# Side-chain swaps in a minibinder against AlgA

The target is the bacterial alginate biosynthesis protein AlgA, or possibly one domain of it: MDQNIEHKIYTRPWGTYQTLKISKTCQVKWIEVNPQSKLSLQKHKKRSEHWVIVKGHPLIIVDKMKKKFSENEHVFIPKEGVHRIENDTDQKVIIVEVQIGSYLGEDDIIRLEDVYGRS

The starting binder is a helical miniprotein of 93 residues: GAEEELQEELSRQLKMLQEKLFDEAQEVAEAPGATLKSLEKQKKKSFRRLNKFRKKLKKQGYLSKKLDRQFKYVEGELEAVFKILAKMVRAKQ

The predicted pose of the binder on its target:
């Protein structure tokens, strides 16, 4: 709960995120991904995620699926699902992420390409 | 094994430090009266903290190749965040 402060905007190399609502079993985030940016390939054990594409055309990986998405589409990421969002366009990408699970701590994130994919 | 668990814990500590350094940099950039000089001072402080941790692990024999690559990754990410924040500070003028 006190890891992310509701409504505070957190700046990261790839963009920003903001927690809009958090409870024991659900967290809602507004996530902005800068042009020509991508997040790390990752998975998590104790939560699933639902992404709705608010703006832009991200390239999304979920396990073996890899494709471009358009505004108003959605993506489900199961527990243990290997996933990444990438913005290879010149416009900002915005998603709303709904996390659902028994544990929503940031230490449940396992980054698979932090060491390889960006260095 | 015990060595693998230690490396995983050290990796987690580095991730926690990375996030803290991002947030501290943002606080400086958002502070009333923030300047490019005050942000540069914070950047130097942030890299000194990162390097101190790296040197400590190297001296103790705990700086694996994988963990060292993570340090290099964190350095690049921190540089990128400070560039973004510098643009924000300039835009306030």
């Amino acid at each position: 709960m006190d890891q992310n402060i509701e409504h505070k905007i957190y700046t990261r190399p790839w963009g920003t995120y903001q927690t809009l609502k958090i409870s024991k079993t659900c967290q809602v985030k507004w996530i902005e991904v800068n042009p020509q940016s991508k997040l790390s390939l990752q998975k998590h054990k104790k939560r699933s995620e639902h992404w709705v594409i608010v703006k832009g055309h991200p390239l999304i990986i979920v396990d073996k699926m890899k494709k471009k998405f358009s505004e108003n589409e959605h993506v489900f990421i199961p527990k243990e699902g290997v996933h990444r969002i990438e913005n290879d366009t010149d416009q900002k990408v915005i998603i709303v992420e709904v996390q659902i699970g028994s544990y929503l701590g940031e230490d449940d994130i396992i980054r698979l390409e932090d060491v390889y994919g960006r260095s | 094994g015990a060595e693998e668990e230690l490396q995983e814990e050290l990796s987690r500590q580095l991730k926690m430090l990375q996030e803290k350094l991002f947030d501290e940099a943002q606080e400086v950039a958002e502070a009333p009266g923030a300047t490019l000089k005050s942000l540069e001072k914070q950047k130097k402080k942030s890299f000194r903290r990162l390097n101190k941790f790296r040197k400590k692990l190297k001296k103790q024999g705990y700086l694996s190749k994988k963990l060292d690559r993570q340090f290099k990754y964190v350095e690049g990410e921190l540089e990128a965040v400070f560039k973004i924040l510098a643009k924000m500070v300039r835009a306030k003028q």

The site lies on the target's loops. It includes a stretch from Ile9 to Trp14 and a mix of charged and hydrophobic residues between Glu106 and Glu113, along with Asp2, Ser40 and Lys45.

Every structure and every effect on binding described here is computed, with none measured in a laboratory. Each variant is built from the best design so far, the incumbent, and compared with it.

## Valine 81 to methionine

If valine 81 to methionine goes into the binder, is the complex more or less stable?

Prediction: Far more stable, and this variant becomes the incumbent.

The starting design has no reliable placement on the target. After the swap, Met81 on the binder's third helix lies against target Thr11, Arg12 and Pro13. Its longer, flexible side chain probably helps anchor the helix to this loop.

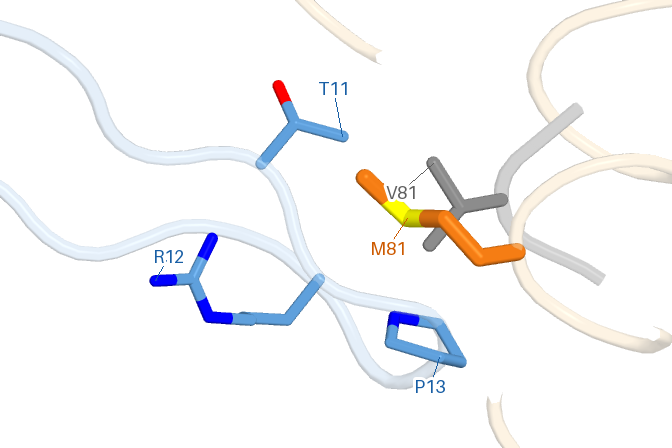
Valine 81 to methionine, with the old side chain in gray, the new one in orange, and target Thr11, Arg12 and Pro13 in blue. The close-ups each come from a single predicted structure, whose polar contacts are dashed; some don't hold up in repeat predictions, and the text doesn't count them.

## Phenylalanine 22 to arginine

What verdict would you give phenylalanine 22 to arginine?

Prediction: Strongly unfavourable; binding drops sharply, and the incumbent stays.

Phe22, on the binder's first helix, rests on target Arg12 and Pro13. With arginine there, the binder no longer settles into a dependable position. The likely cause is trading an aromatic packing surface for a positive charge beside a target arginine.

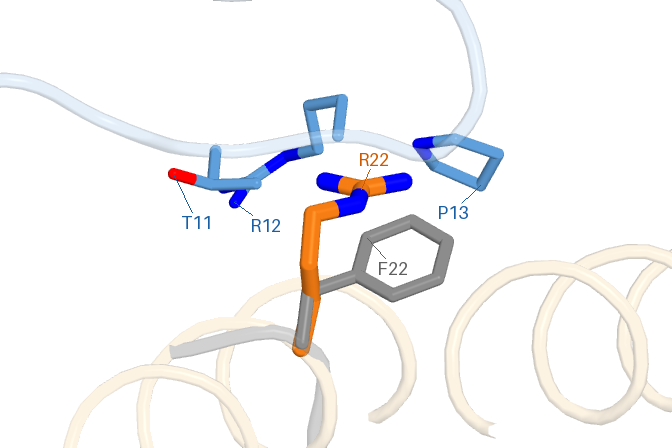
Phenylalanine 22 to arginine, laid onto the incumbent's pose beside target Thr11, Arg12 and Pro13.

## Lysine 15 to tyrosine

Does lysine 15 to tyrosine strengthen the binder's hold on the target?

Prediction: Yes, it strengthens binding, and Tyr15 is carried forward.

Lys15, on the first helix, hydrogen-bonds to the backbone of target Ile109. Tyrosine instead packs against target Ile109 and Arg111, whose carbon chains plausibly suit a broad ring. Binder Met16 gains contact with target Glu106 and Asp107, and binder Glu77 with target Pro13, although binder Glu19 loses its salt bridge to Arg111.

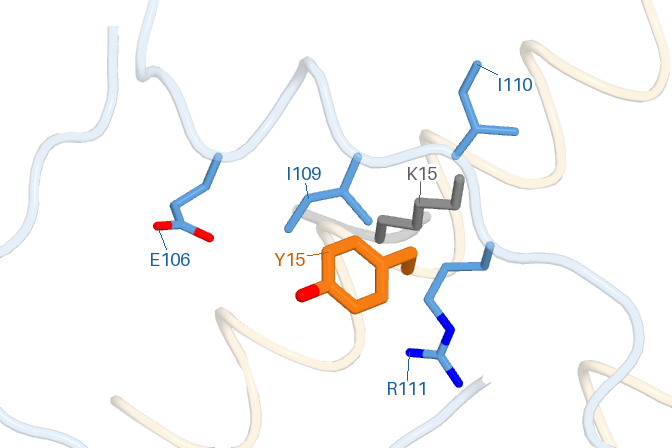
Lysine 15 to tyrosine, with target Glu106, Ile109, Ile110 and Arg111.

## Glutamate 77 to aspartate

Does glutamate 77 to aspartate strengthen binding to the target?

Prediction: No, binding stays about the same, and the incumbent keeps Glu77.

Glu77, on the third helix, sits against target Pro13, which the shorter aspartate only grazes. Binder Tyr15 also leaves target Ile109 and binder Ala80 leaves Pro13, while binder Glu19 regains its salt bridge to target Arg111. These changes may roughly cancel.

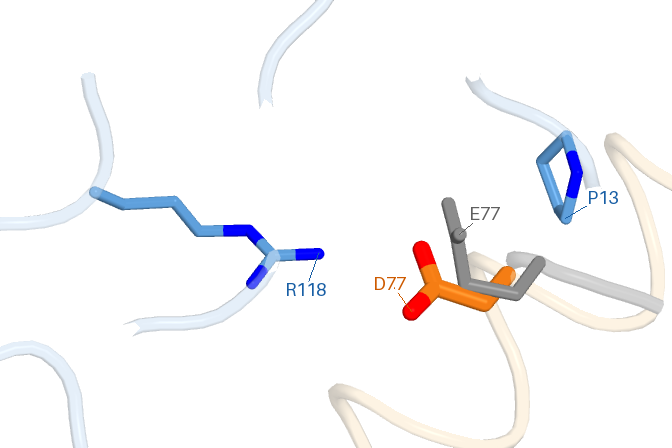
Glutamate 77 to aspartate, with target Pro13 and Arg118.

## Methionine 81 to phenylalanine

With methionine 81 to phenylalanine, is the complex more or less stable?

Prediction: Less stable, so Met81 stays.

Both side chains cover target Thr11, Arg12 and Pro13, but the rigid ring may displace its neighbours. Binder Glu77 and Ala80 come off Pro13, and binder Tyr73 off target Asp114. The binder's own Arg12 also nears the like-charged target Lys45. A new hydrogen bond from binder Gln18 to target Arg111 apparently cannot compensate.

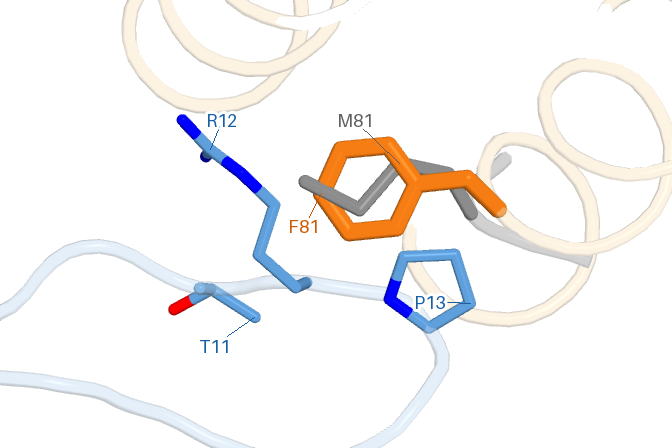
Methionine 81 to phenylalanine, with target Thr11, Arg12 and Pro13.

## Methionine 81 to valine

How would you judge methionine 81 to valine for binding the target?

Prediction: Unfavourable; binding goes down, and the swap is dropped.

Valine still meets target Arg12 and Pro13 but loses Thr11, and binder Met16 parts from target Glu106. Together with the phenylalanine result, this suggests that position 81 needs both reach and flexibility.

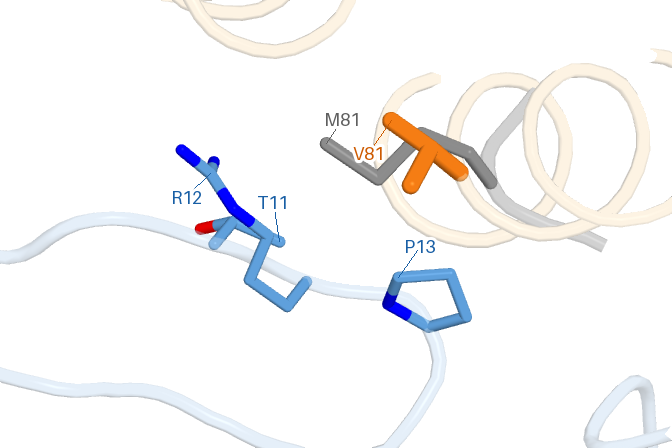
Methionine 81 to valine, with target Thr11, Arg12 and Pro13.

## Valine 74 to serine

Does valine 74 to serine tighten the binder's grip?

Prediction: Yes, binding strengthens, and Ser74 joins the incumbent.

Val74, on the third helix, has no lasting contact with the target, whereas serine hydrogen-bonds to target Arg111. A small polar group seems a better neighbour for that charged side chain. Binder Gln18 also bonds to Arg111, binder Tyr15 bonds to target Gln42, and binder Glu8 meets target Ile110. Binder Tyr73 loses its contact with target Asp114.

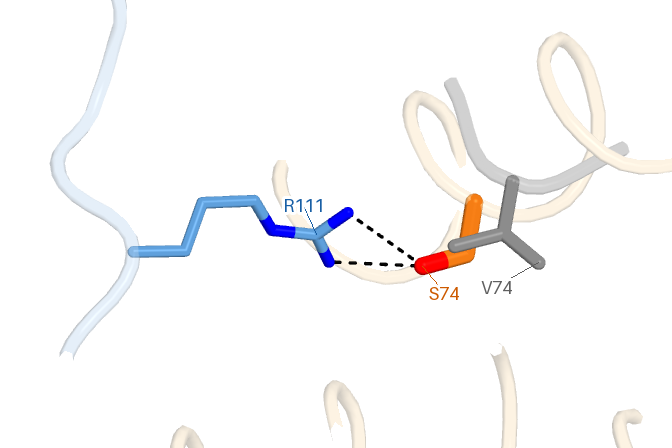
Valine 74 to serine, with target Arg111.

## Methionine 81 to valine, alongside Ser74

With Ser74 in place, does methionine 81 to valine strengthen binding?

Prediction: No, binding gets weaker, and Met81 is retained.

Valine again keeps target Arg12 and Pro13 while giving up Thr11. New packing of binder Glu19 on target Arg12, and of binder Lys66 on target Glu113, does not appear to replace methionine's fuller coverage of the loop.

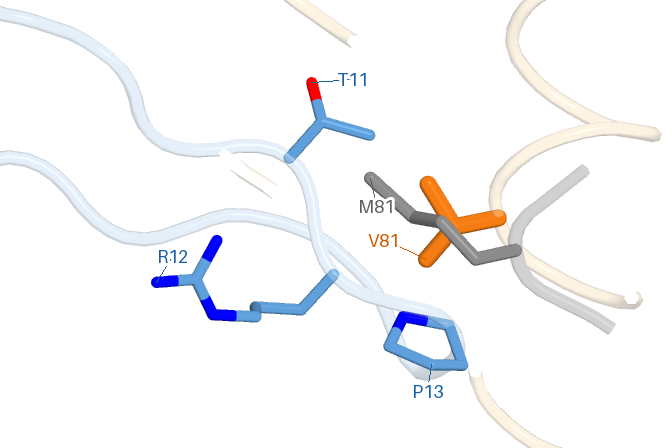
Methionine 81 to valine in the Ser74 design, with target Thr11, Arg12 and Pro13.

## Aspartate 23 to methionine

If aspartate 23 to methionine goes into the binder, is the complex more or less stable?

Prediction: Less stable, and the incumbent stands.

Asp23, on the first helix, contacts target Tyr10 and forms a salt bridge with target Arg12. Methionine keeps Tyr10 and reaches target Met1 and Gln3, but cannot pair charges. Hydrogen bonds from binder Tyr15 to target Gln42 and binder Gln26 to target Thr11 also vanish. The polar contacts seem worth more than the added packing.

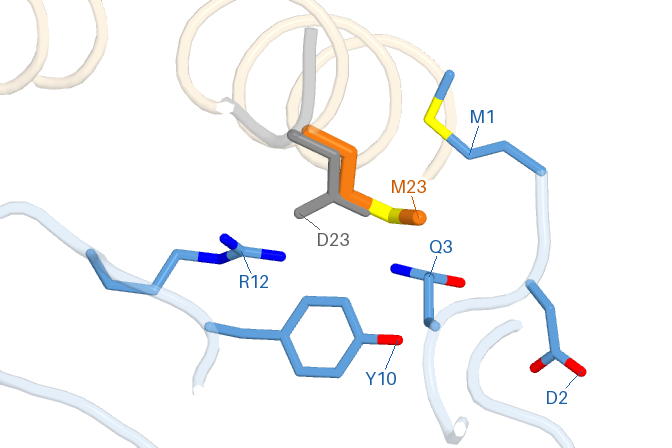
Aspartate 23 to methionine, with target Met1, Asp2, Gln3, Tyr10 and Arg12.

## Glutamate 77 to isoleucine

What verdict would you give glutamate 77 to isoleucine?

Prediction: Strongly unfavourable; binding falls a long way, so Glu77 remains.

In this incumbent Glu77 only brushes target Pro13, and isoleucine packs against it more fully. However, binder Tyr15 loses its hydrogen bond to target Gln42, and binder Tyr73 leaves target Ser40. A branched, nonpolar residue may fit poorly here, though the contacts do not explain so large a drop.

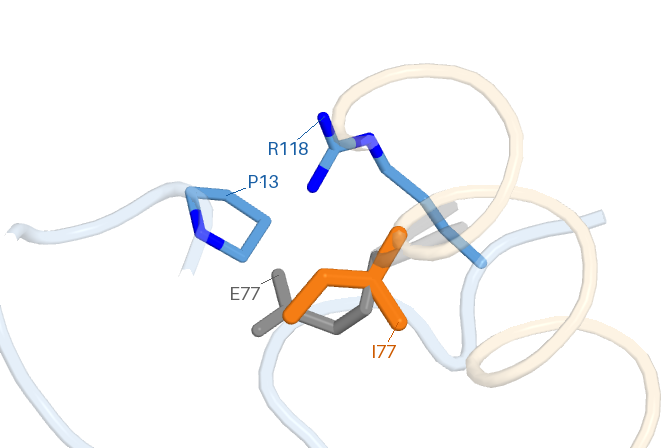
Glutamate 77 to isoleucine, with target Pro13 and Arg118.

## Glutamate 77 to glutamine and isoleucine 84 to valine

Do glutamate 77 to glutamine and isoleucine 84 to valine together strengthen the binder's hold?

Prediction: Yes, they strengthen binding, and both are carried forward.

Gln77 settles against target Pro13, which glutamate only skims. Farther along the third helix, Ile84's packing on Pro13 gives way to Val84's faint contact with target Thr11 and Pro13. Binder Tyr15 loses its bond to target Gln42, so that bond appears dispensable. Glutamine may help by packing while staying polar, but neither swap can be credited alone.

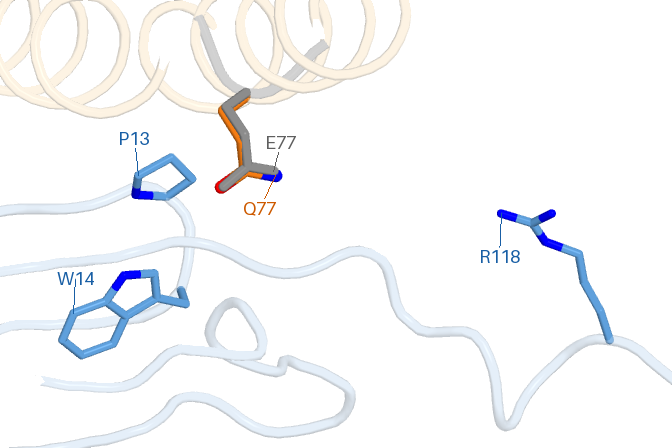
Glutamate 77 to glutamine, with target Pro13, Trp14 and Arg118.

## Glutamine 18 to arginine and valine 84 to alanine

Do glutamine 18 to arginine and valine 84 to alanine strengthen binding?

Prediction: No, binding gets much weaker, and neither is kept.

Gln18, on the first helix, hydrogen-bonds to target Arg111. Arginine puts a like charge there instead, and binder Ser74 loses its bond to Arg111 too. Ala84 gives up valine's light contact with target Thr11 and Pro13. Repulsion is a plausible cause, although the two swaps' effects cannot be separated.

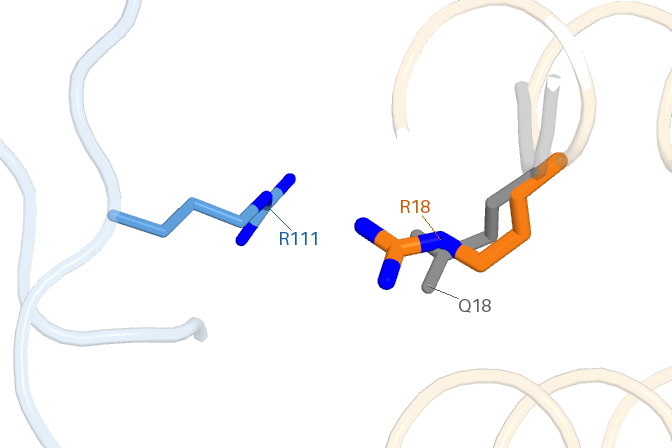
Glutamine 18 to arginine, with target Arg111.

## Glutamine 18 to valine and glutamate 19 to lysine

With glutamine 18 to valine and glutamate 19 to lysine, is the complex more or less stable?

Prediction: Less stable, leaving the incumbent unchanged.

Val18 cannot supply glutamine's hydrogen bond to target Arg111. Next door, Glu19's salt bridge with target Arg12 becomes an encounter between positive charges, although Lys19 does pair with target Asp2 and lean on target Glu106. Either swap, or both, could account for the decline.

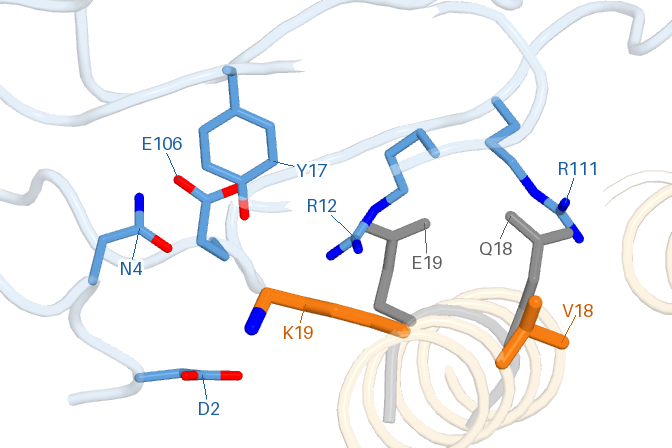
Glutamine 18 to valine and glutamate 19 to lysine, with target residues including Asp2, Arg12, Glu106 and Arg111.

## Leucine 14 to valine

How would you judge leucine 14 to valine for binding the target?

Prediction: Unfavourable; binding goes down, and Leu14 stays.

Leu14, on the first helix, just reaches target Arg111. Valine makes no consistent target contact, and the bond from binder Ser74 to Arg111 disappears. Leucine, which also suits helices better, may support that bond indirectly.

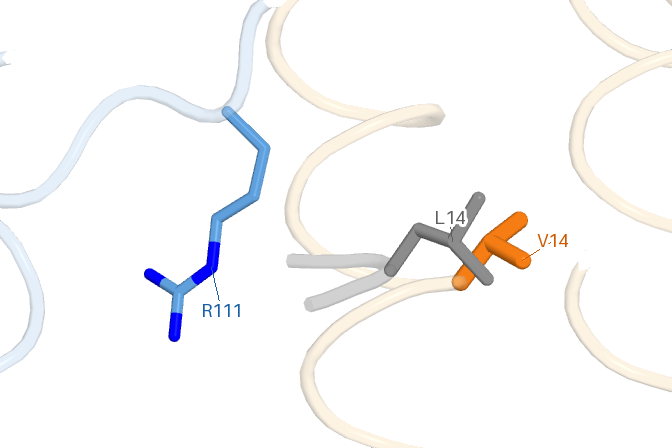
Leucine 14 to valine, with target Arg111.

## Leucine 85 to arginine

Does leucine 85 to arginine strengthen how the binder holds on?

Prediction: No, binding gets far weaker, and the swap is discarded.

Either residue at this third-helix position makes only glancing contact with target Thr11. Binder Gln26 loses its hydrogen bond to Thr11, while binder Glu19 gains packing on target Arg12. These small shifts hardly explain the loss; arginine may disturb how the binder's own helices fit together.

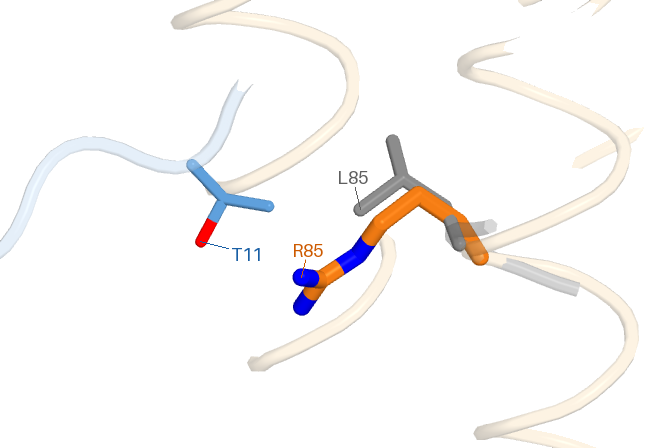
Leucine 85 to arginine, with target Thr11.

## Tyrosine 73 to phenylalanine

Does tyrosine 73 to phenylalanine strengthen binding to the target?

Prediction: No, binding stays about the same, and the incumbent keeps Tyr73.

Tyr73, on the third helix, rests against target Ser40. Without the hydroxyl, the ring instead lightly touches target Arg111, which suggests that neither the hydroxyl nor the Ser40 contact is essential.

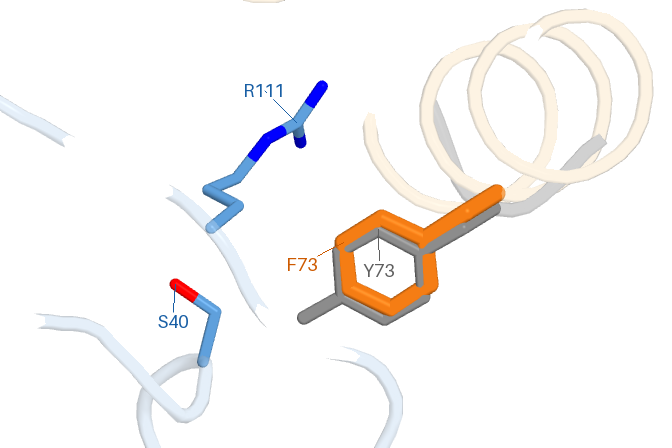
Tyrosine 73 to phenylalanine, with target Ser40 and Arg111.

## The resulting design and what AlgA asks of a binder

The best design combines lysine 15 to tyrosine, valine 74 to serine, glutamate 77 to glutamine, valine 81 to methionine and isoleucine 84 to valine. It is predicted to bind far better than the start, with a confidently modelled interface.

Its sequence is: GAEEELQEELSRQLYMLQEKLFDEAQEVAEAPGATLKSLEKQKKKSFRRLNKFRKKLKKQGYLSKKLDRQFKYSEGQLEAMFKVLAKMVRAKQ

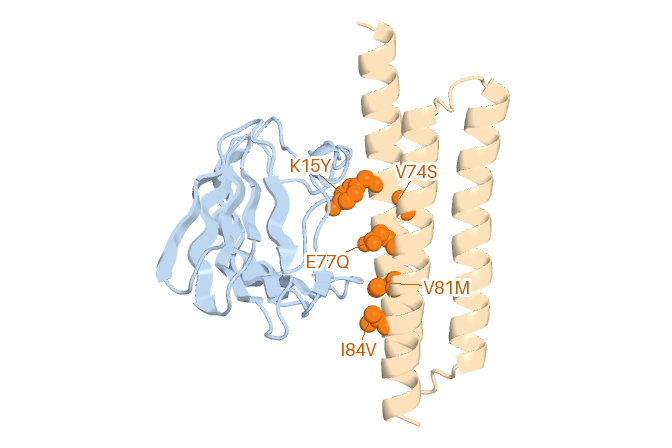
The whole complex, with the target in pale blue, the binder in pale orange and side chains that differ from the start as orange spheres.

Against the target's Thr11 to Pro13 loop, the predictions favor a long, flexible methionine at binder position 81 and an aromatic ring at 22. They favor a polar residue at 77, with glutamine doing best in the company of Val84. Acidic residues at binder positions 19 and 23 complement target Arg12, while binder Gln26 hydrogen-bonds to the same loop.

Around target Arg111, the predictions favor tyrosine at binder position 15 for packing and neutral hydrogen-bond partners at 18 and 74. They also favor keeping the binder's leucines at 14 and 85 despite their slight contacts, while 73 accepts tyrosine or phenylalanine.

The swaps expected to weaken binding put positive charge beside target Arg12 or Arg111, remove those arginines' polar partners, or give the binder isoleucine at 77 or a shorter or stiffer side chain at 81.